The target was a DUF4440 domain-containing protein from Pseudomonadota.

Target sequence: MNGIETIARYEAALRDAMLANDVVTLSELIDDDLVFTAPDGQVLSKDDDLDAHRARLLRLHRLDIIETRSRRVGEMVVTVTKAELSGHFGSTPIDGQFAYTRLWRASGARWRVIAGHASRIG

Starting nanobody sequence: EVQLVESGGGLVQPGGSLTLSCAASGFTFSNSKMAWYRQAPGKKRELVAAILYYNYKEYMDSVKGRFTISRDNAKNSVYLQMNSLRAEDTAVYYCARLSFSRYEADSWGQGTLVTVSS

A model of the two together, with the target as the first chain:
């Protein structure tokens, strides 16, 4: 099984953990060196991203993956996952499609997100 | 150069209230995570409260419900409202800027003394 097929399972695991605010699983899927740019342009560390989940600031009741495209780049895999989201960020509603570009790095027998960016589609 | 200047410390009776202020300069304040720490004589400096991105706030257990951290980005200031003060709250209180990746202070103020005594 090559890295691209394995990463589809990691993207699905990340989706499930995000939907559930499962901080333990998120912490395992996210590299300690994470740099993530949120849709509002805020640049977040791993701790910042986990804090949003711990605080239930991000509260999704829908995160449906529409498609995931993957490309191997050296020892890493770049993904673009398009998804339909419903929920809230704080008091601000989330409703619509989003694209997540993520860079996955191998770490022993596992893969972790080291960088990412989320954008609203449309 | 990062500068953090605390004010508002003083002597107060048990059950009383104080508001600490911290004026910040030398960095983009609105993009920062800020915290208050305290250090009592003979004890380690400990995190009291933090204000993180998206106005997310954390407090040590012993001050929850009594202390409130807040910020005013227009004034480049962070505050600590301290209510229902107890003798064990006596300490030097320090304003701090937290680093990007961890709950670690990378910059400190000089401190302001809070004494809670009858």
């Amino acid at each position: 099984m090559n890295g691209i097929e394995t990463i589809a399972r990691y993207e699905a695991a990340l989706r499930d953990a995000m939907l559930a605010n499962d901080v333990v699983t998120l912490s395992e899927l996210i590299d300690d060196d994470l740099v993530f740019t949120a849709p509002d342009g805020q640049v977040l560390s791993k701790d910042d991203d986990l804090d949003a989940h711990r605080a239930r600031l991000l509260r999704l009741h829908r995160l449906d993956i529409i498609e995931t495209r993957s490309r191997r780049v050296g020892e890493m895999v770049v993904t673009v996952t398009k998804a339909e989201l419903s929920g809230h960020f704080g008091s601000t509603p989330i409703d619509g499609q989003f694209a997540y570009t993520r860079l996955w790095r191998a770490s022993g027998a596992r893969w972790r997100v080291i960088a990412g960016h989320a954008s609203r589609i449309g | 150069e990062v500068q953090l200047v605390e004010s508002g410390g003083g002597l107060v009776q048990p059950g009383g209230s104080l508001t600490l202020s911290c004026a910040a300069s030398g960095f983009t304040f609105s993009n920062s995570k800020m915290a208050w720490y305290r250090q009592a004589p003979g004890k380690k400096r400990e995190l009291v409260a933090a204000i993180l991105y998206y106005n997310y706030k954390e407090y040590m257990d012993s001050v929850k419900g009594r202390f409130t951290i807040s910020r005013d980005n227009a004034k480049n200031s962070v505050y600590l409202q301290m209510n229902s003060l107890r003798a064990e709250d006596t300490a030097v209180y320090y304003c701090a800027r937290l680093s990007f990746s961890r709950y670690e202070a990378d910059s400190w103020g000089q401190g302001t003394l809070v004494t809670v005594s009858s």

Every structure and every effect on binding described here was computed, and none was measured.

The first mutant changed Y to L at position 54, in the binder's CDR2 loop, counting sequentially along the chain. Per the model, binding moved downward relative to the starting design. The tyrosine had hydrogen-bonded to target D40 and rested against target D40, Q42, L44 and F89, whereas leucine kept only F89. Binder F100 also lost its backbone hydrogen bond to target S45. Leucine, shorter and without a hydroxyl, probably could not span this partly polar, partly hydrophobic patch.

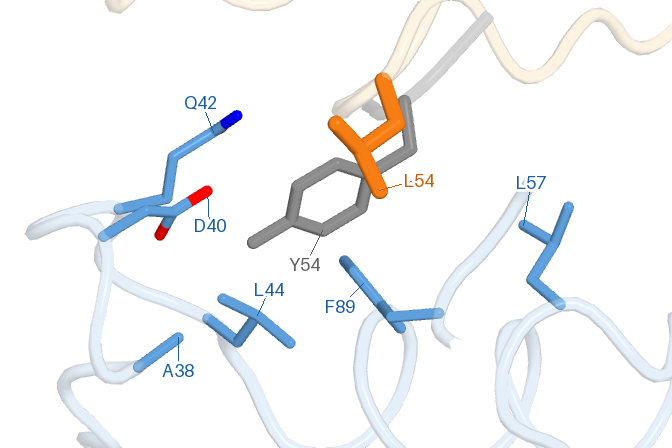
Y to L at position 54, with the old side chain in gray, the new one in orange, and target residues including D40, Q42, L44 and F89 in blue. Throughout, dashed lines are the polar contacts of just the one model drawn; the text goes by what most predictions agree on, which may be fewer bonds.

The next replacement, S to H at position 101 in CDR3, made the binder superior to the starting design in predicted binding. Serine had only grazed target S45 and D47, while histidine lay against D33 in a target loop. A larger polar side chain may have suited this acidic spot, although the new contact need not have been the cause. This mutant became the current lead.

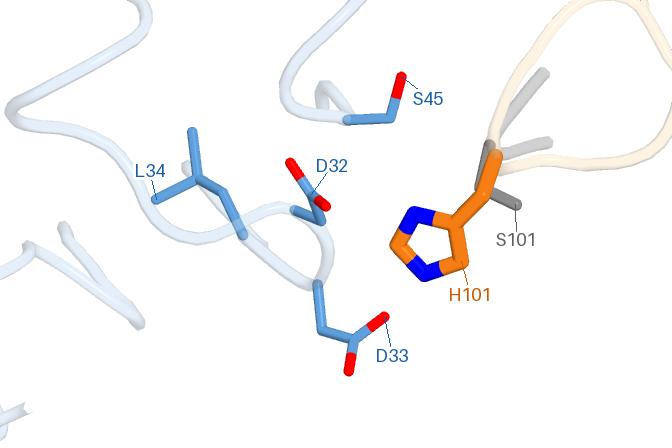
S to H at position 101, with target D32, D33, L34 and S45.

So here was the story with Y to G at position 54: it was predicted to bind far worse than the current lead. Glycine gave up the tyrosine's whole patch and merely skimmed target A55 and L57. The binder shifted on the target, and its CDR3 lost interactions with target D33, S45 and D51. The missing side chain, perhaps along with a more flexible backbone, seemed to unsettle the wider interface.

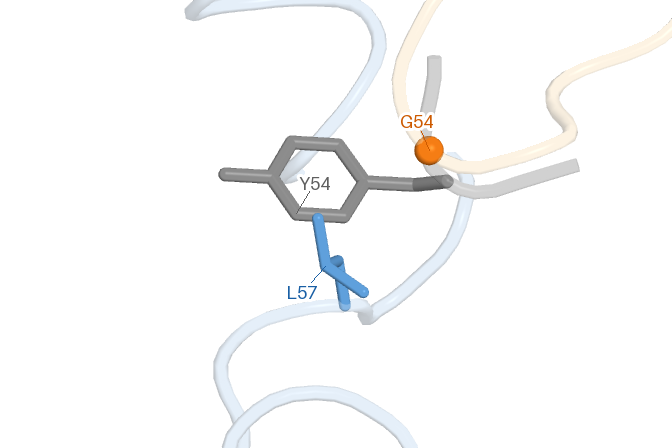
Y to G at position 54 near target L57, with the old binder laid onto the new pose.

Then came F to L at position 100 together with R to K at position 102. The computed verdict was a large loss. Leucine still touched target V43, L44 and S45 and added V35, but the backbone hydrogen bond to S45 disappeared. Lysine settled against target D47, which arginine had hardly reached. Meanwhile binder Y54 left target D40 and Q42 for the helix bearing D48, D51 and A52. That rearrangement may have been costly, but neither replacement could be blamed alone.

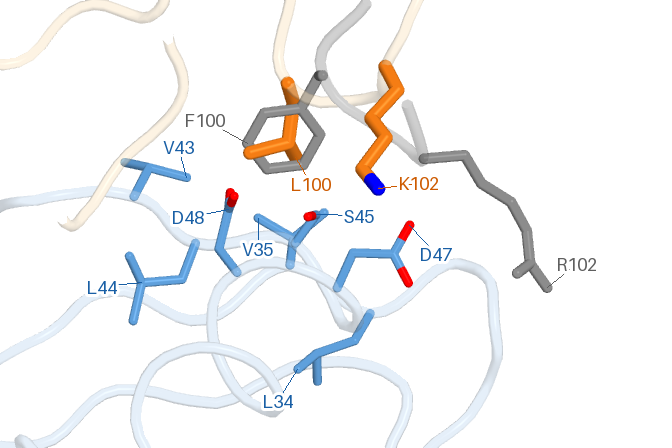
F to L at position 100 and R to K at position 102, with target V35, V43, L44, S45 and D47.

The mutant with F to Y at position 100 was expected to bind far less avidly than the current lead. Its ring still lay on target V43, L44 and S45, and it made hydrogen bonds to the target backbone at L34, L44 and S45 in place of its own backbone bond to S45. Those contacts did not explain the drop. One possibility was that stripping water from the hydroxyl cost more than the new bonds repaid.

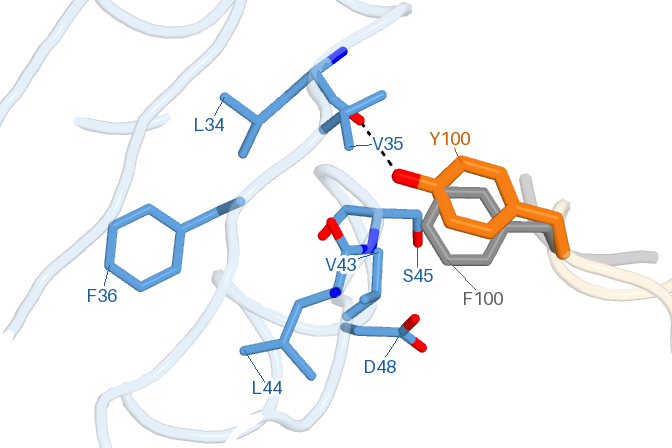
F to Y at position 100, with target L34, V43, L44 and S45.

Next to consider was H to N at position 101, which tended to leave predicted binding alone. Asparagine lost the histidine's contact with target D33 and only brushed target S45 and D47. Leaning on D33 therefore appeared dispensable, at least for a polar side chain of this size. The current lead kept its histidine.

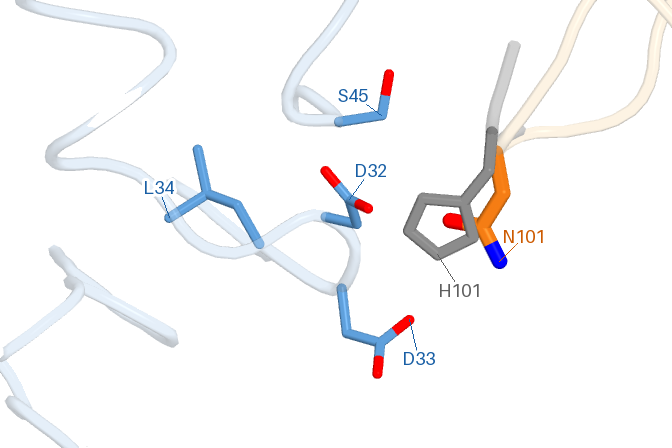
H to N at position 101, with target D32, D33, L34 and S45.

After Y to I at position 56 and Y to R at position 103, modelled binding moved upward relative to the current lead. Isoleucine kept the contacts with D51 and A55 on the target helix and also reached target L57, a natural partner for a branched hydrophobic side chain. Arginine turned a hydrogen bond with target D51 into a salt bridge, though it also came near the positive charge of target R54. Either replacement could have supplied the gain, and both were carried forward.

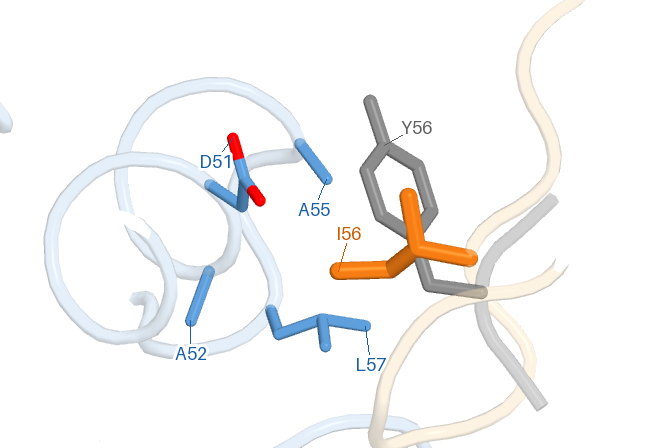
Y to I at position 56, with target D51, A52, A55 and L57.

In terms of predicted binding, Y to R at position 54 made the binder inferior to the current lead. Arginine formed a salt bridge with target D40 and stayed against target L57 and F89, but it let go of Q42 and L44. Pairing with the acid apparently did not make up for the broad face of an aromatic ring.

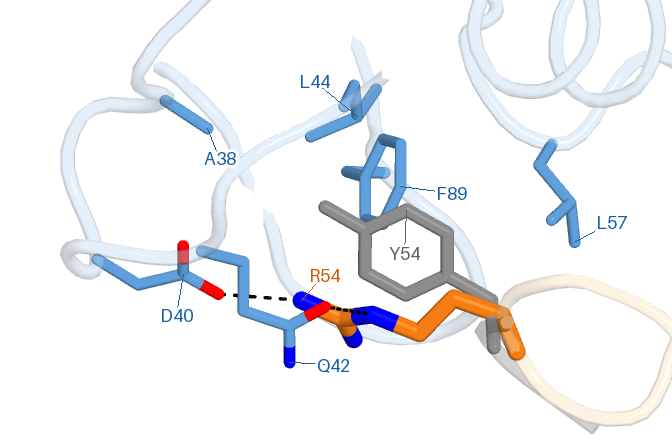
Y to R at position 54, with target D40, Q42, L44, L57 and F89.

As for the mutant combining Y to P at position 54 with F to Y at position 100, the prediction was that it bound far worse. Proline retained target L57 and F89 but lost D40, Q42 and L44. The new tyrosine kept the phenylalanine's contacts and added hydrogen bonds to the target backbone, while binder K33 no longer pressed against target D48. Tyrosine at position 100 had already fared badly alone, so the proline's share was uncertain.

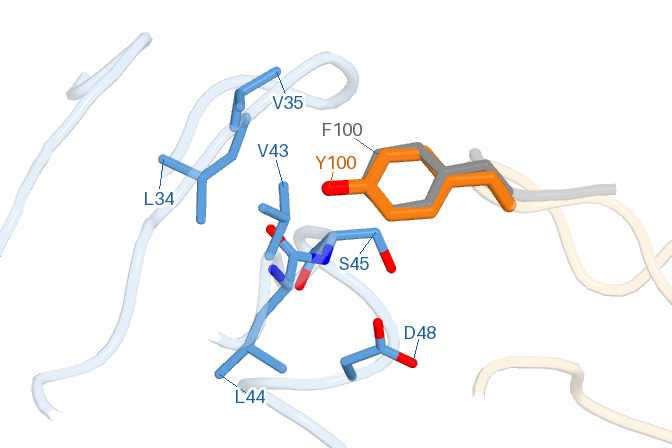
F to Y at position 100, with target V35, V43, L44, S45 and D48.

Another mutant paired E to H at position 58 with R to N at position 103. The model's verdict was a gain. Glutamate had held a negative charge close to target D51, and histidine made no lasting contact at all. Asparagine gave up the arginine's salt bridge to D51, while neighbouring binder R102 gained a backbone hydrogen bond to target D47. Relief of charge repulsion was a plausible reason, since the arginine had also sat near target R54, but the two replacements were not tested separately. Both entered the current lead.

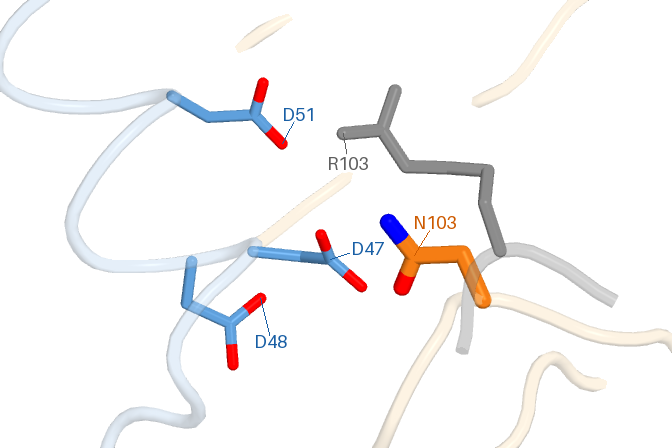
R to N at position 103, with target D47, D48 and D51.

The mutant with Y to V at position 53 was expected to bind much as the current lead did. Tyrosine had touched target Q42 and D48, and valine kept D48 while trading Q42 for L44. Unlike its neighbour at position 54, this residue did not seem to need a ring. The replacement was not retained.

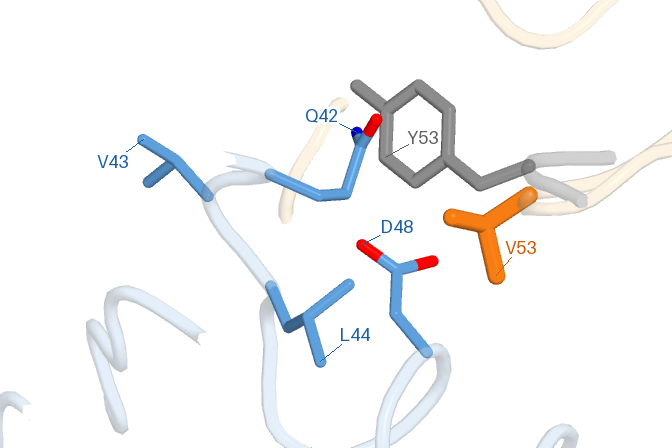
Y to V at position 53, with target Q42, V43, L44 and D48.

Then there was H to I at position 101, which worsened computed binding sharply. Isoleucine sat against target V35 instead of D33. Binder F100 and Y53 picked up contacts, but binder Y54 lost its hydrogen bond to target D40 and its hold on Q42. The branched hydrophobic side chain may have drawn CDR3 toward V35 at the expense of CDR2.

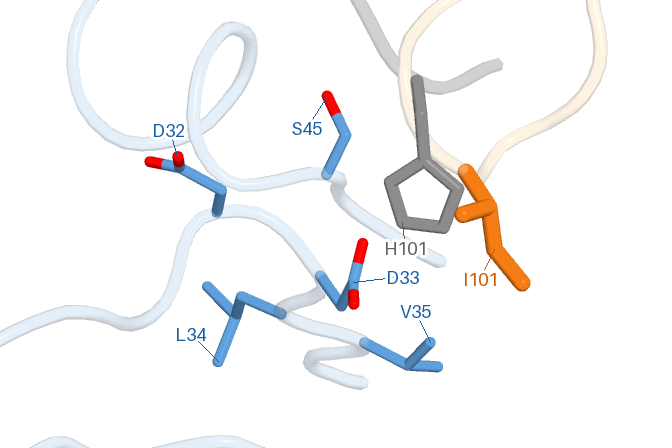
H to I at position 101, with target D33, V35 and S45.

With F to Q at position 100 and R to K at position 102, binding moved far downward, per the model. Glutamine lost the ring's snug fit along target V43, L44 and S45. In the current lead, the arginine had a salt bridge to target D33 as well as its backbone bond to D47, and lysine kept neither despite carrying the same charge. Both losses could have mattered.

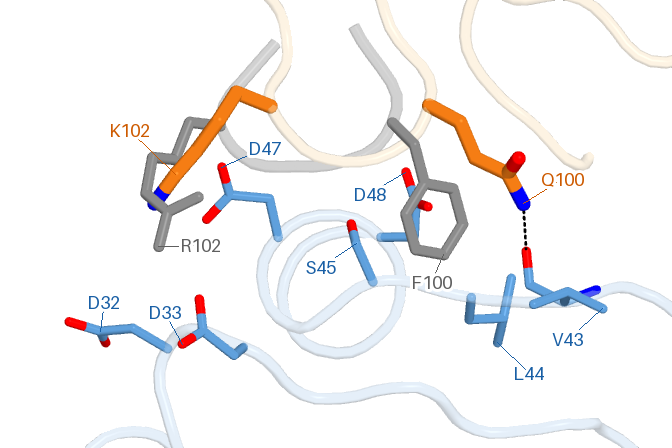
F to Q at position 100 and R to K at position 102, with target D33, V43, L44, S45 and D47.

The replacement of H to L at position 101 left the binder inferior to the current lead in predicted affinity. Leucine touched target D33 just as histidine had, but binder R102 lost its backbone hydrogen bond to target D47. Taken with asparagine and isoleucine, this suggested that polarity counted for more here than contact with D33.

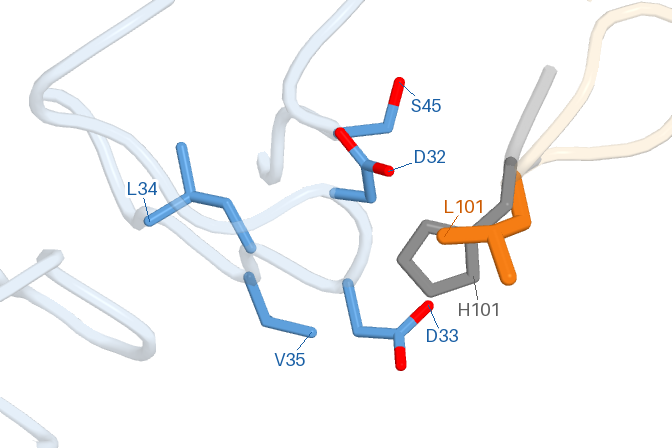
H to L at position 101, with target D32, D33, V35 and S45.

Here was how things went for Y to K at position 54 with R to V at position 102: the mutant was predicted to bind far worse. Lysine made a salt bridge to target D40 and a hydrogen bond to Q42, and it kept L57 and F89 but lost L44. Valine gave up both of the arginine's bonds, to target D33 and D47. The new polar bonds seemingly could not offset these losses, though the cost of each replacement remained unknown.

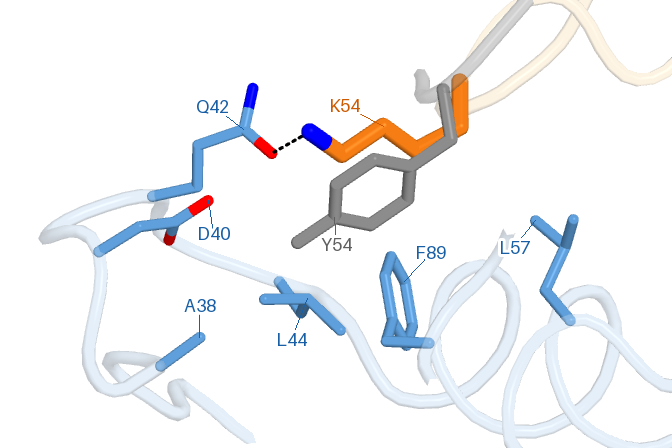
Y to K at position 54, with target D40, Q42, L44, L57 and F89.

A further case was Y to I at position 53, which left modelled binding about where it had been. Isoleucine preserved the contacts with target Q42 and D48 and added L44. As with valine, a smaller hydrophobic side chain appeared sufficient but brought no advantage, and the current lead stayed as it was.

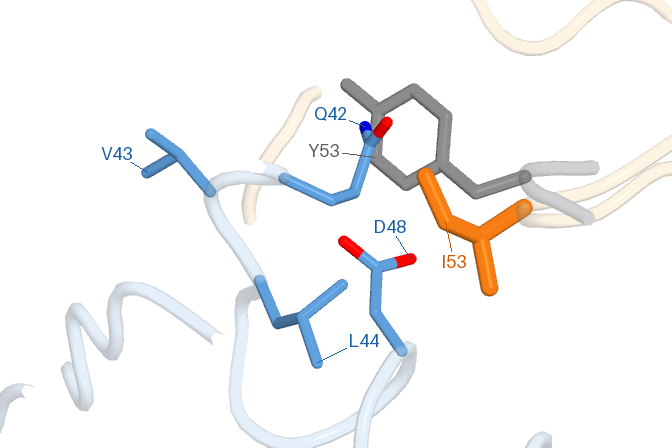
Y to I at position 53, with target Q42, V43, L44 and D48.

The best design overall carried Y to I at position 56, E to H at position 58, S to H at position 101 and Y to N at position 103, the last by way of arginine. It was predicted to bind far better than the starting design, and its interface was modelled with confidence.

Final sequence: EVQLVESGGGLVQPGGSLTLSCAASGFTFSNSKMAWYRQAPGKKRELVAAILYYNIKHYMDSVKGRFTISRDNAKNSVYLQMNSLRAEDTAVYYCARLSFHRNEADSWGQGTLVTVSS

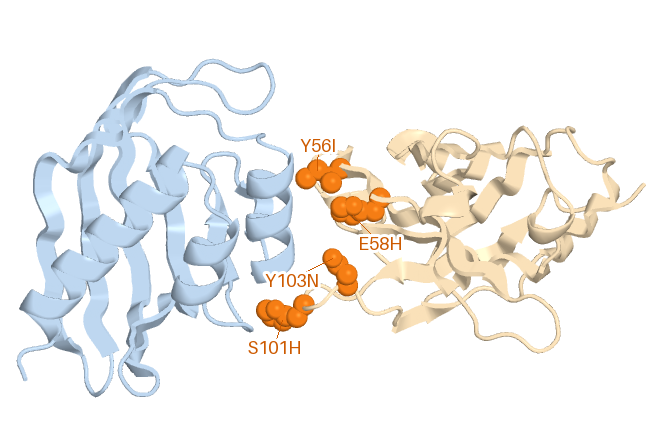
The whole final complex, with the target in pale blue, the binder in pale orange, and the side chains that differ from the start as orange spheres.

What the predictions favored against this target was, above all, two aromatic anchors on the binder. Tyrosine at position 54 hydrogen-bonded to target D40 while covering Q42, L44, L57 and F89, and leucine, glycine and arginine each fell short of it. Phenylalanine at position 100 lay along target V43, L44 and S45. Every mutant that altered it fared far worse, even when the only change was an added hydroxyl.

Around those anchors the target was acidic, and the favored binder met target D48 with K33 and target D33 with R102, although the lysine was never varied and the arginine never varied alone. Binder position 101 did best with polar histidine or asparagine, and position 53 accepted tyrosine, valine or isoleucine. Isoleucine at position 56, against the target helix, was favored as part of a pair, as were histidine at 58 and asparagine at 103, which made little contact. The predictions argued against trading an anchor's ring for a salt bridge, against aliphatic side chains at position 101 and, more tentatively, against leaving a negative charge beside target D51.